# Designing a nanobody against a MoaD/ThiS family protein

The target is a MoaD/ThiS family protein from Eubacteriales.

Target sequence: MALIRFLAPFNKITKVDSLQLDVKSIREMAGELVNIFGKEMDVILNKEGELSPGIVILVNRRNAHTLKGADTVLQEDSEVIIVPYIYGG

Starting nanobody, numbered sequentially along the chain: QVQLQESGGGLVQAGGSLRLSCAASGTESSIFTMGWYRQAPGKERELVASIYIDGDIRYADSVKGRFTISRDNAKNTVYLQMNSLKPEDTAVYYCAVLRELTDRGSPYRFYWGQGTQVTVSS

Here is the predicted structure of the unmutated complex.
């Protein structure tokens, strides 16, 4: 199970700070989060199915944009952190 | 090892009502969120209604005003009262719960039921 952590404002949508999911990619994770929490989580992928430029996804502390984007593989012990691109800045 | 038992599905004429229930067993810790999801043939599973332990309730726009979710925390049971049913409400309805894995709030895990068929005839 991957561990998904939500920073503000995403933790206001989910009402939890972290969640374990059995997902094998960022694309699968994005679909499952919409399935679970509804259309307000439909911000991770753009309409072309690629990782939205307005969101930073860290997979084991590495930016998914520098990996395989939405097709980045998740392993059983992966830690995924979801944060808005301009949140820290 | 959360086990979910759905009941209350069936065949009903348009305009009718059904009440779904789902009891969660196999857990001693609090269930944070309970909810109902549905999947029609050829469609993706979608949220219908969810109710959080703090009392926050979320509905899909397509069911708002017609469906009412409630929970009985003592029985770990969630209910969905479905009124003014339409043929487009036909789907397999799934119960689901979000449960904390520790007594400290996080992390959480999501558990699905096996589903119950709701068929609304015109």
């Amino acid at each position: 199970m991957a561990l998904i952590r939500f920073l503000a404002p995403f933790n206001k949508i989910t009402k939890v700070d972290s969640l374990q999911l059995d997902v094998k990619s960022i694309r699968e994770m994005a679909g499952e989060l919409v399935n679970i929490f509804g259309k307000e989580m439909d911000v991770i992928l753009n309409k072309e199915g690629e990782l939205s430029p307005g969101i930073v996804i860290l997979v084991n502390r590495r930016n998914a944009h520098t990996l395989k984007g939405a097709d980045t593989v998740l392993q059983e012990d992966s830690e995924v952190i979801i944060v808005p691109y301009i949140y820290g800045g | 090892q959360v086990q979910l038992q759905e009941s209350g599905g069936g065949l009903v004429q348009a305009g009718g009502s059904l009440r779904l229930s789902c009891a969660a067993s196999g857990t001693e810790s609090s269930i944070f969120t309970m909810g109902w999801y549905r999947q029609a043939p050829g469609k993706e599973r979608e949220l219908v209604a969810s109710i959080y332990i703090d009392g926050d309730i979320r509905y899909a726009d397509s069911v708002k005003g017609r469906f009412t979710i409630s929970r009985d925390n003592a029985k770990n049971t969630v209910y969905l009262q479905m009124n003014s049913l339409k043929p487009e409400d036909t789907a397999v309805y799934y119960c689901a719960v979000l449960r904390e894995l520790t007594d400290r709030g996080s992390p959480y895990r999501f558990y699905w039921g096996q589903g119950t068929q709701v068929t609304v005839s015109s």

All structures here are computer models, and the binding effects are predicted from them rather than measured.

## Variant 1

Is this binder improved by Asp54Gln in CDR2?

Prediction: It appears not; binding worsens. The binder's Asp54 forms a salt bridge with target Lys15, which neutral glutamine cannot do. The variant has no reliable pose, so that explanation is tentative. The starting design remains the parent sequence, the best so far and the basis for the next mutation.

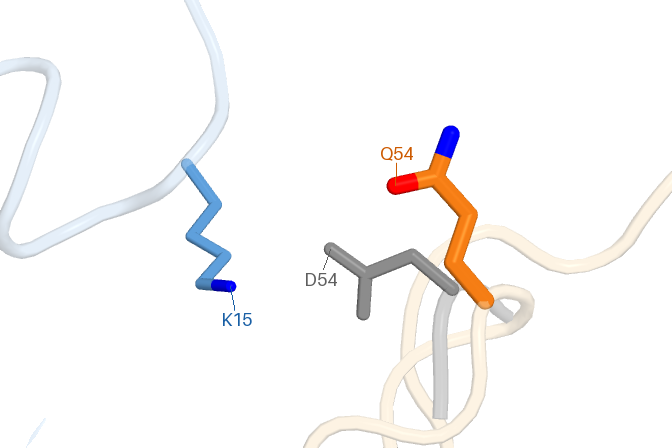
Asp54Gln laid onto the earlier design's pose near Lys15, with the old side chain gray, the new one orange and target residues blue. The close-ups each come from a single predicted structure, whose polar contacts are dashed; the text goes by what most predictions agree on, which may be fewer bonds.

## Variant 2

What is the call on Asp54Glu: keep, cut, or indifferent?

Prediction: Cut; binding worsens. Glutamate preserves the charge facing target Lys15 but adds a carbon. Again the pose is uncertain, though the two results together suggest that both charge and length matter here.

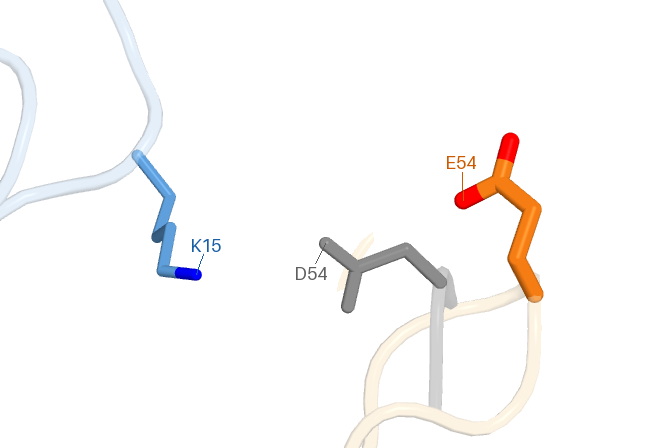
Asp54Glu beside target Lys15.

## Variant 3

Would Arg58Phe in CDR2 count as an affinity-maturing mutation?

Prediction: No, it erodes affinity. The binder's Arg58 hydrogen-bonds to the backbone of target Ile13, despite lying near the like charge of Lys15. Phenylalanine removes both the repulsion and the bond. The bond may matter more, but no dependable pose confirms this.

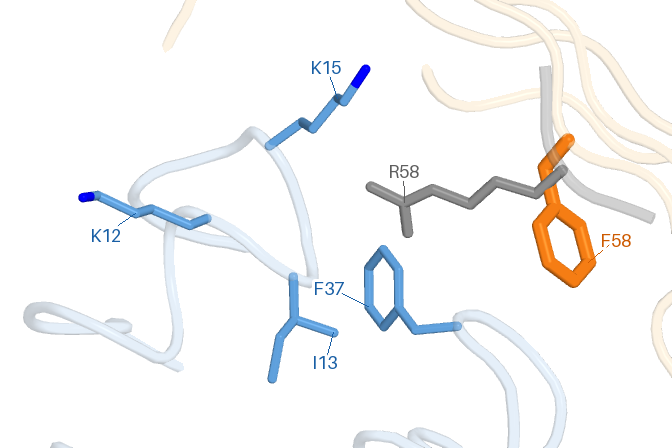
Arg58Phe with target Lys12, Ile13, Lys15 and Phe37.

## Variant 4

What do Phe32Tyr in CDR1 and Leu98Val in CDR3 together do to affinity?

Prediction: They lower it. In the parent sequence, Phe32 rests against target Lys15 and Val16, while Leu98 grazes Val16, Leu19 and Phe37. The variant cannot be placed with confidence, and either the added hydroxyl or the shorter side chain could be responsible.

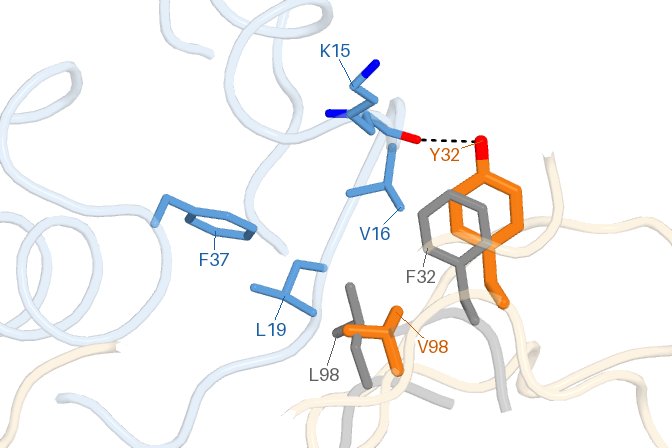
Phe32Tyr and Leu98Val with target Lys15, Val16, Leu19 and Phe37.

## Variant 5

Is the binder improved by Phe32Glu together with Pro107Ile in CDR3?

Prediction: It appears so. Glu32 lies against target Lys15 and Val16, as phenylalanine did. Where proline only brushed target Leu3, Ser18 and Gln20, Ile107 packs against the strand residues Leu3 and Gln20. Binder Leu101 loses its packing on Gln20, and Ser106 its hydrogen bond to Ser18. Fuller packing at 107 may help, but neither mutation is tested alone. Both enter the parent sequence.

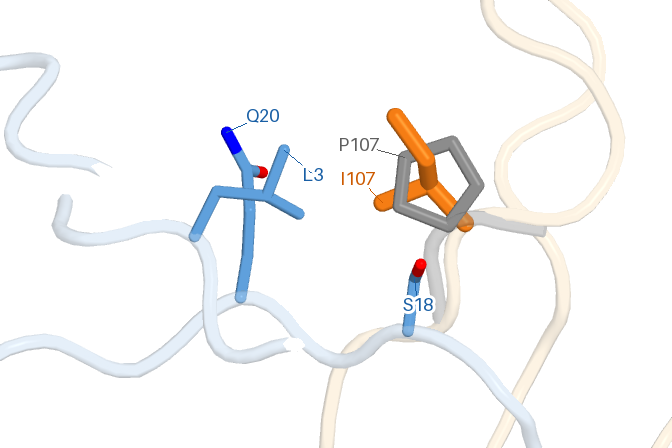
Pro107Ile with target Leu3, Ser18 and Gln20.

## Variant 6

Keep, cut, or indifferent: Arg58Ile with Tyr108Asn in CDR3?

Prediction: Cut; binding worsens greatly. Arg58 had its bond to the target's Ile13 backbone, while Tyr108 packed against target Val16 and paired backbone to backbone with Ser18 and Gln20. Two anchors change at once and no trustworthy pose results, so the blame cannot be divided.

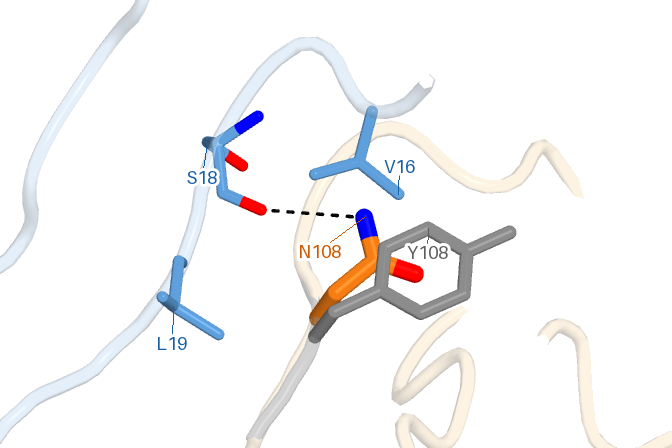
Tyr108Asn with target Val16, Ser18 and Leu19.

## Variant 7

Would Leu101Ile in CDR3 be considered affinity-maturing?

Prediction: Yes, it matures affinity. Leucine now hardly reaches target Gln20, whereas isoleucine packs against it. Branching closer to the backbone seems to put the same nonpolar bulk in a better place. Ile101 is carried forward.

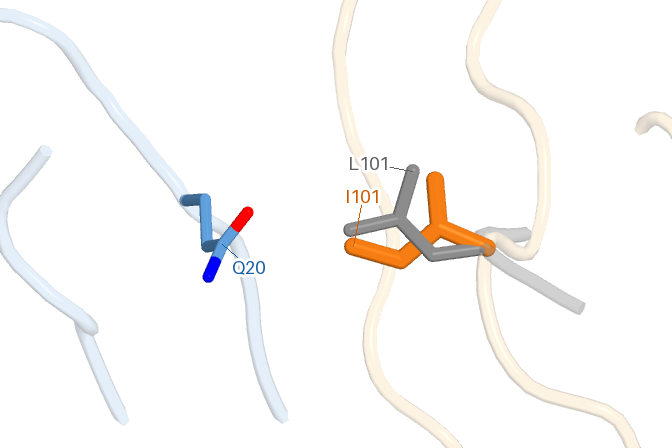
Leu101Ile beside target Gln20.

## Variant 8

What does Ile107Gln do to the binder's affinity?

Prediction: It lowers it. Glutamine still contacts target Leu3 but trades packing on Gln20 for a hydrogen bond, and binder Glu32 loses contact with target Lys15. An exposed hydrogen bond competes with water and may not repay the lost nonpolar packing.

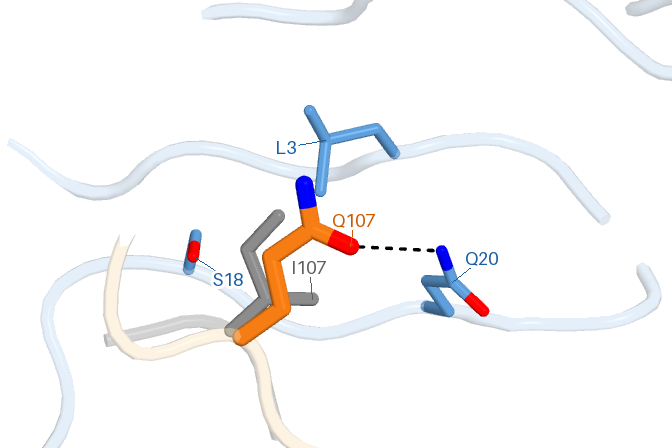
Ile107Gln with target Leu3, Ser18 and Gln20.

## Variant 9

Is the binder improved by Phe110Val in CDR3?

Prediction: It appears so. Phenylalanine packs against Ile36 on a target helix, and valine reaches both Ile36 and the strand residue Leu19. The smaller side chain may settle more easily into this hydrophobic patch. Val110 joins the parent sequence.

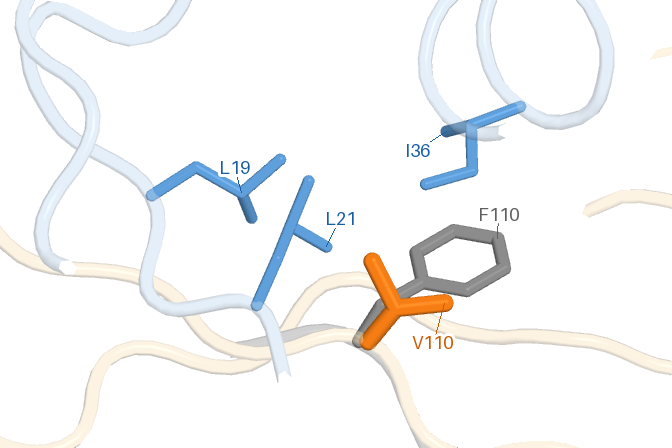
Phe110Val with target Leu19, Leu21 and Ile36.

## Variant 10

What is the call on the binder mutation Glu32Gln: keep, cut, or indifferent?

Prediction: Indifferent; binding is about flat. Glutamate packs against target Val16, while glutamine only skims Lys15 and Val16, and binder Leu98 loses its packing on Val16. Negative charge therefore seems dispensable here. The parent sequence retains Glu32.

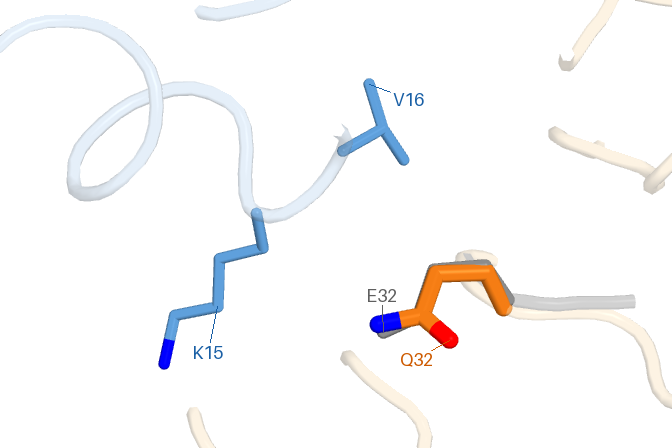
Binder Glu32Gln with target Lys15 and Val16.

## Variant 11

Would Asp56Tyr in CDR2 count as affinity-maturing?

Prediction: No, it erodes affinity. Asp56 both packs against target Lys15 and forms a salt bridge with it; tyrosine keeps only the packing. Binder Asp54 also loses its bridge. Arg58 is no longer close to the lysine's charge, but that relief apparently cannot offset two lost salt bridges.

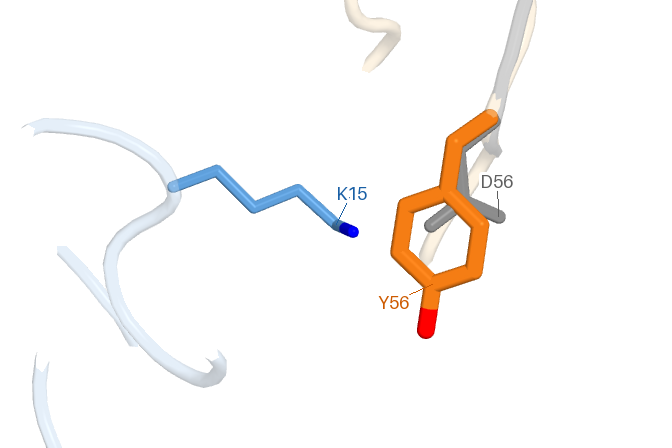
Asp56Tyr beside target Lys15.

## Variant 12

What do Tyr52Gln and Arg58Gln, both in CDR2, do to affinity?

Prediction: They lower it. Gln52 lies against target Lys15 as tyrosine did, but Gln58 gives up the bond to the Ile13 backbone and only brushes Phe37 and Gly38. The binder's Asp54 salt bridge and Asp56 packing with Lys15 disappear too. The pair seems to loosen the hold on this lysine, though each mutation's share is unknown.

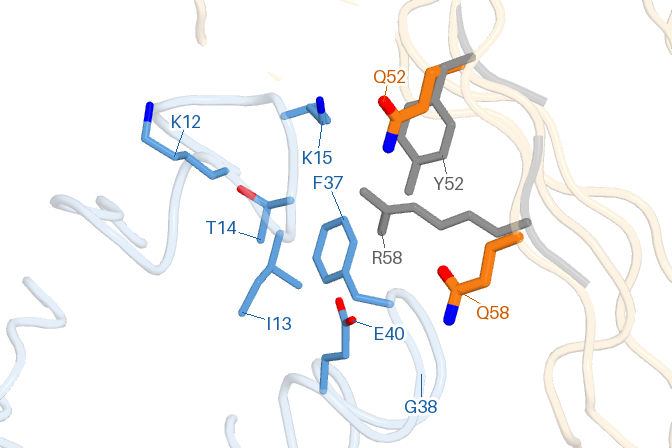
Tyr52Gln and Arg58Gln with target residues including Ile13, Lys15, Phe37 and Gly38.

## Variant 13

Is the binder improved by Ile107Arg?

Prediction: It appears not; binding worsens. Arginine packs against target Leu3 and Gln20, like isoleucine. Binder Ser106 gains a backbone hydrogen bond to target Ser18, while Leu98 loses its packing on Val16. Together with the glutamine result, this suggests a preference for a compact nonpolar residue at 107.

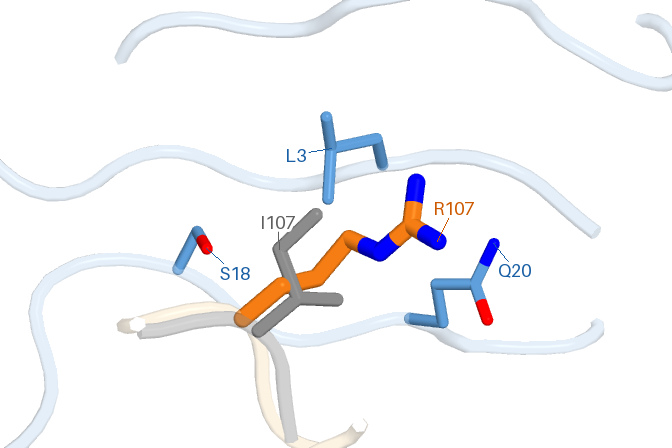
Ile107Arg with target Leu3, Ser18 and Gln20.

## Variant 14

Keep, cut, or indifferent: Arg109Tyr in CDR3?

Prediction: Cut; binding worsens. Arginine lies against target Met1 and hydrogen-bonds to Gln20. Tyrosine packs against both without the bond, and binder Leu98 again slips off target Val16. This position may need arginine's flexible reach and hydrogen-bonding tip.

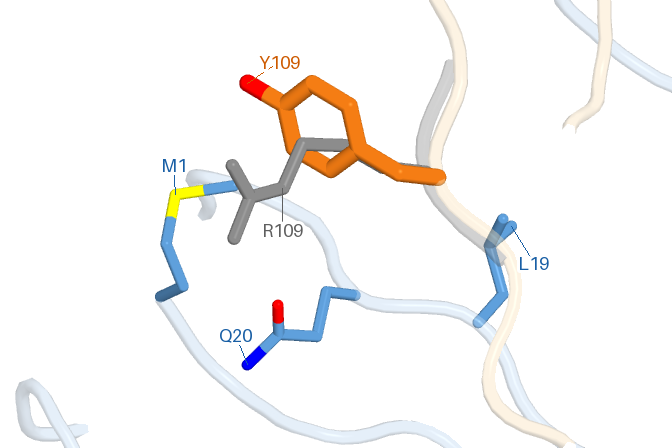
Arg109Tyr with target Met1, Leu19 and Gln20.

## Variant 15

Would Ser106Gly in CDR3 be considered affinity-maturing?

Prediction: Yes, it matures affinity. Serine makes a backbone-to-backbone hydrogen bond with target Ser18, which glycine scarcely touches, so the contacts do not explain the gain. Glycine may allow the loop a less strained shape. Gly106 is carried forward.

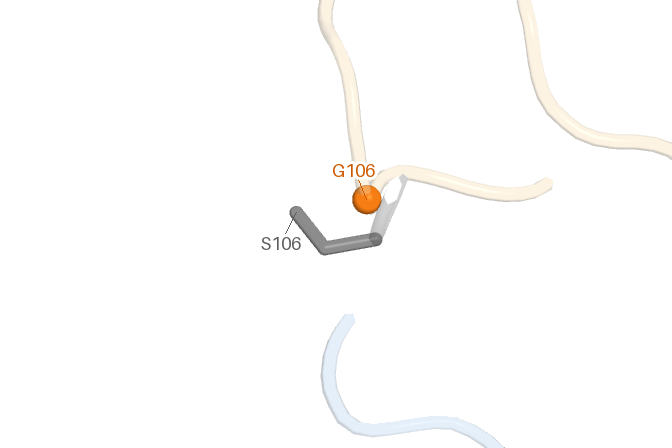
Ser106Gly, with no target residue close enough to draw.

## Variant 16

What does Tyr108Leu do to the binder's affinity?

Prediction: It lowers it sharply. Leucine keeps tyrosine's packing on target Val16 and its backbone bonds to Ser18 and Gln20. Nearby, however, binder Glu32 loses contact with target Lys15 and Val16, and Leu98 shifts from Val16 to Leu19. The aromatic ring may organize its neighbors, which would also fit the large drop in the variant containing Tyr108Asn.

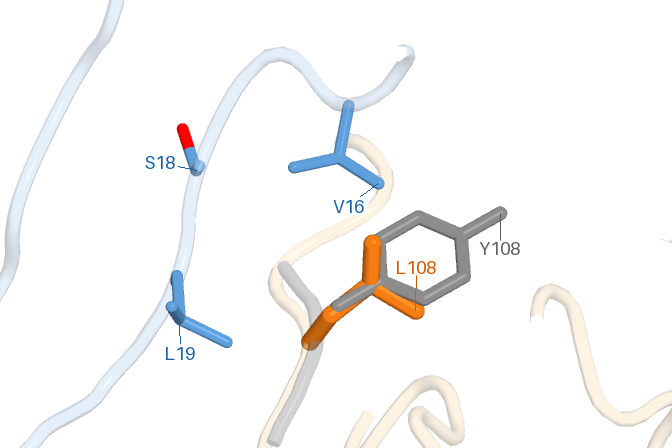
Tyr108Leu with target Val16, Ser18 and Leu19.

## Variant 17

Is the binder improved by Thr33Gly in CDR1?

Prediction: It appears so. Neither residue makes steady contact with the target, and binder Arg58 loses some packing against target Ile13. The contacts leave this gain unexplained; an effect on the binder's own shape is possible. Gly33 enters the parent sequence.

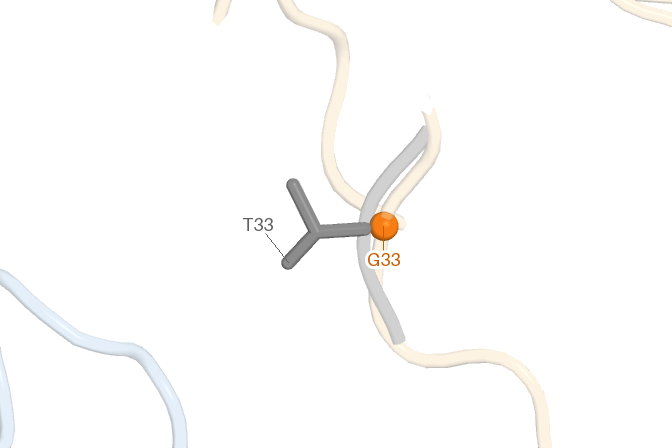
Thr33Gly, with no target residue near enough to draw.

## The final design

The best design is variant 17, which carries Phe32Glu, Thr33Gly, Leu101Ile, Ser106Gly, Pro107Ile and Phe110Val. It is predicted to bind far better than the starting nanobody, and its interface is modelled with confidence.

Final sequence: QVQLQESGGGLVQAGGSLRLSCAASGTESSIEGMGWYRQAPGKERELVASIYIDGDIRYADSVKGRFTISRDNAKNTVYLQMNSLKPEDTAVYYCAVLREITDRGGIYRVYWGQGTQVTVSS

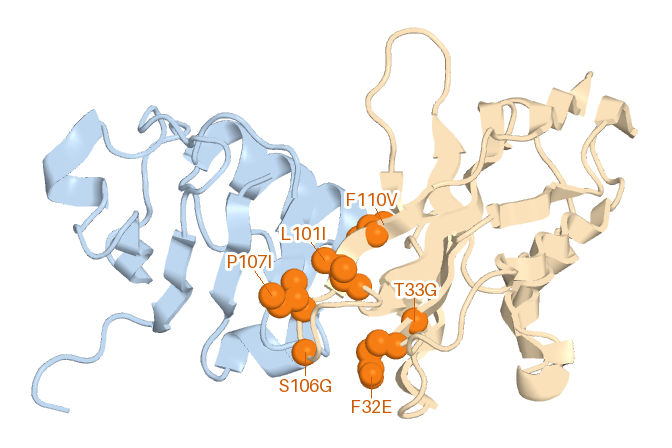
The final complex, with the target pale blue, the binder pale orange and side chains that differ from the start as orange spheres.

## What this target wants from a binder

Around the target's Lys15 loop, the predictions favor short acidic side chains at binder positions 54 and 56, with Tyr52 packed alongside. Arg58 bonds to the backbone of target Ile13 and Phe37, and every variant replacing it fares worse. Position 32 accepts glutamate or glutamine.

Along the target's strands, they favor aromatic Tyr108, which covers Val16 and pairs with the backbone of Ser18 and Gln20, and Arg109 for its bond to Gln20. Branched nonpolar binder residues suit the surrounding surface: Ile101 on Gln20, Ile107 on Leu3 and Gln20, Val110 on Ile36, and Leu98 on Val16 and Phe37. Glycine is favored at 33 and 106, for reasons the contacts do not reveal.

The binder's framework also takes part, though no variant tests it. Tyr37 bonds to the backbone of target Ile36, Arg45 engages target Glu32 and Asn35, and Asp61 forms a salt bridge with target Lys39.

The predictions argue against lengthening Asp54, neutralizing either CDR2 aspartate, placing a long polar residue at 107, trading Arg109 for tyrosine and, above all, removing the ring of Tyr108.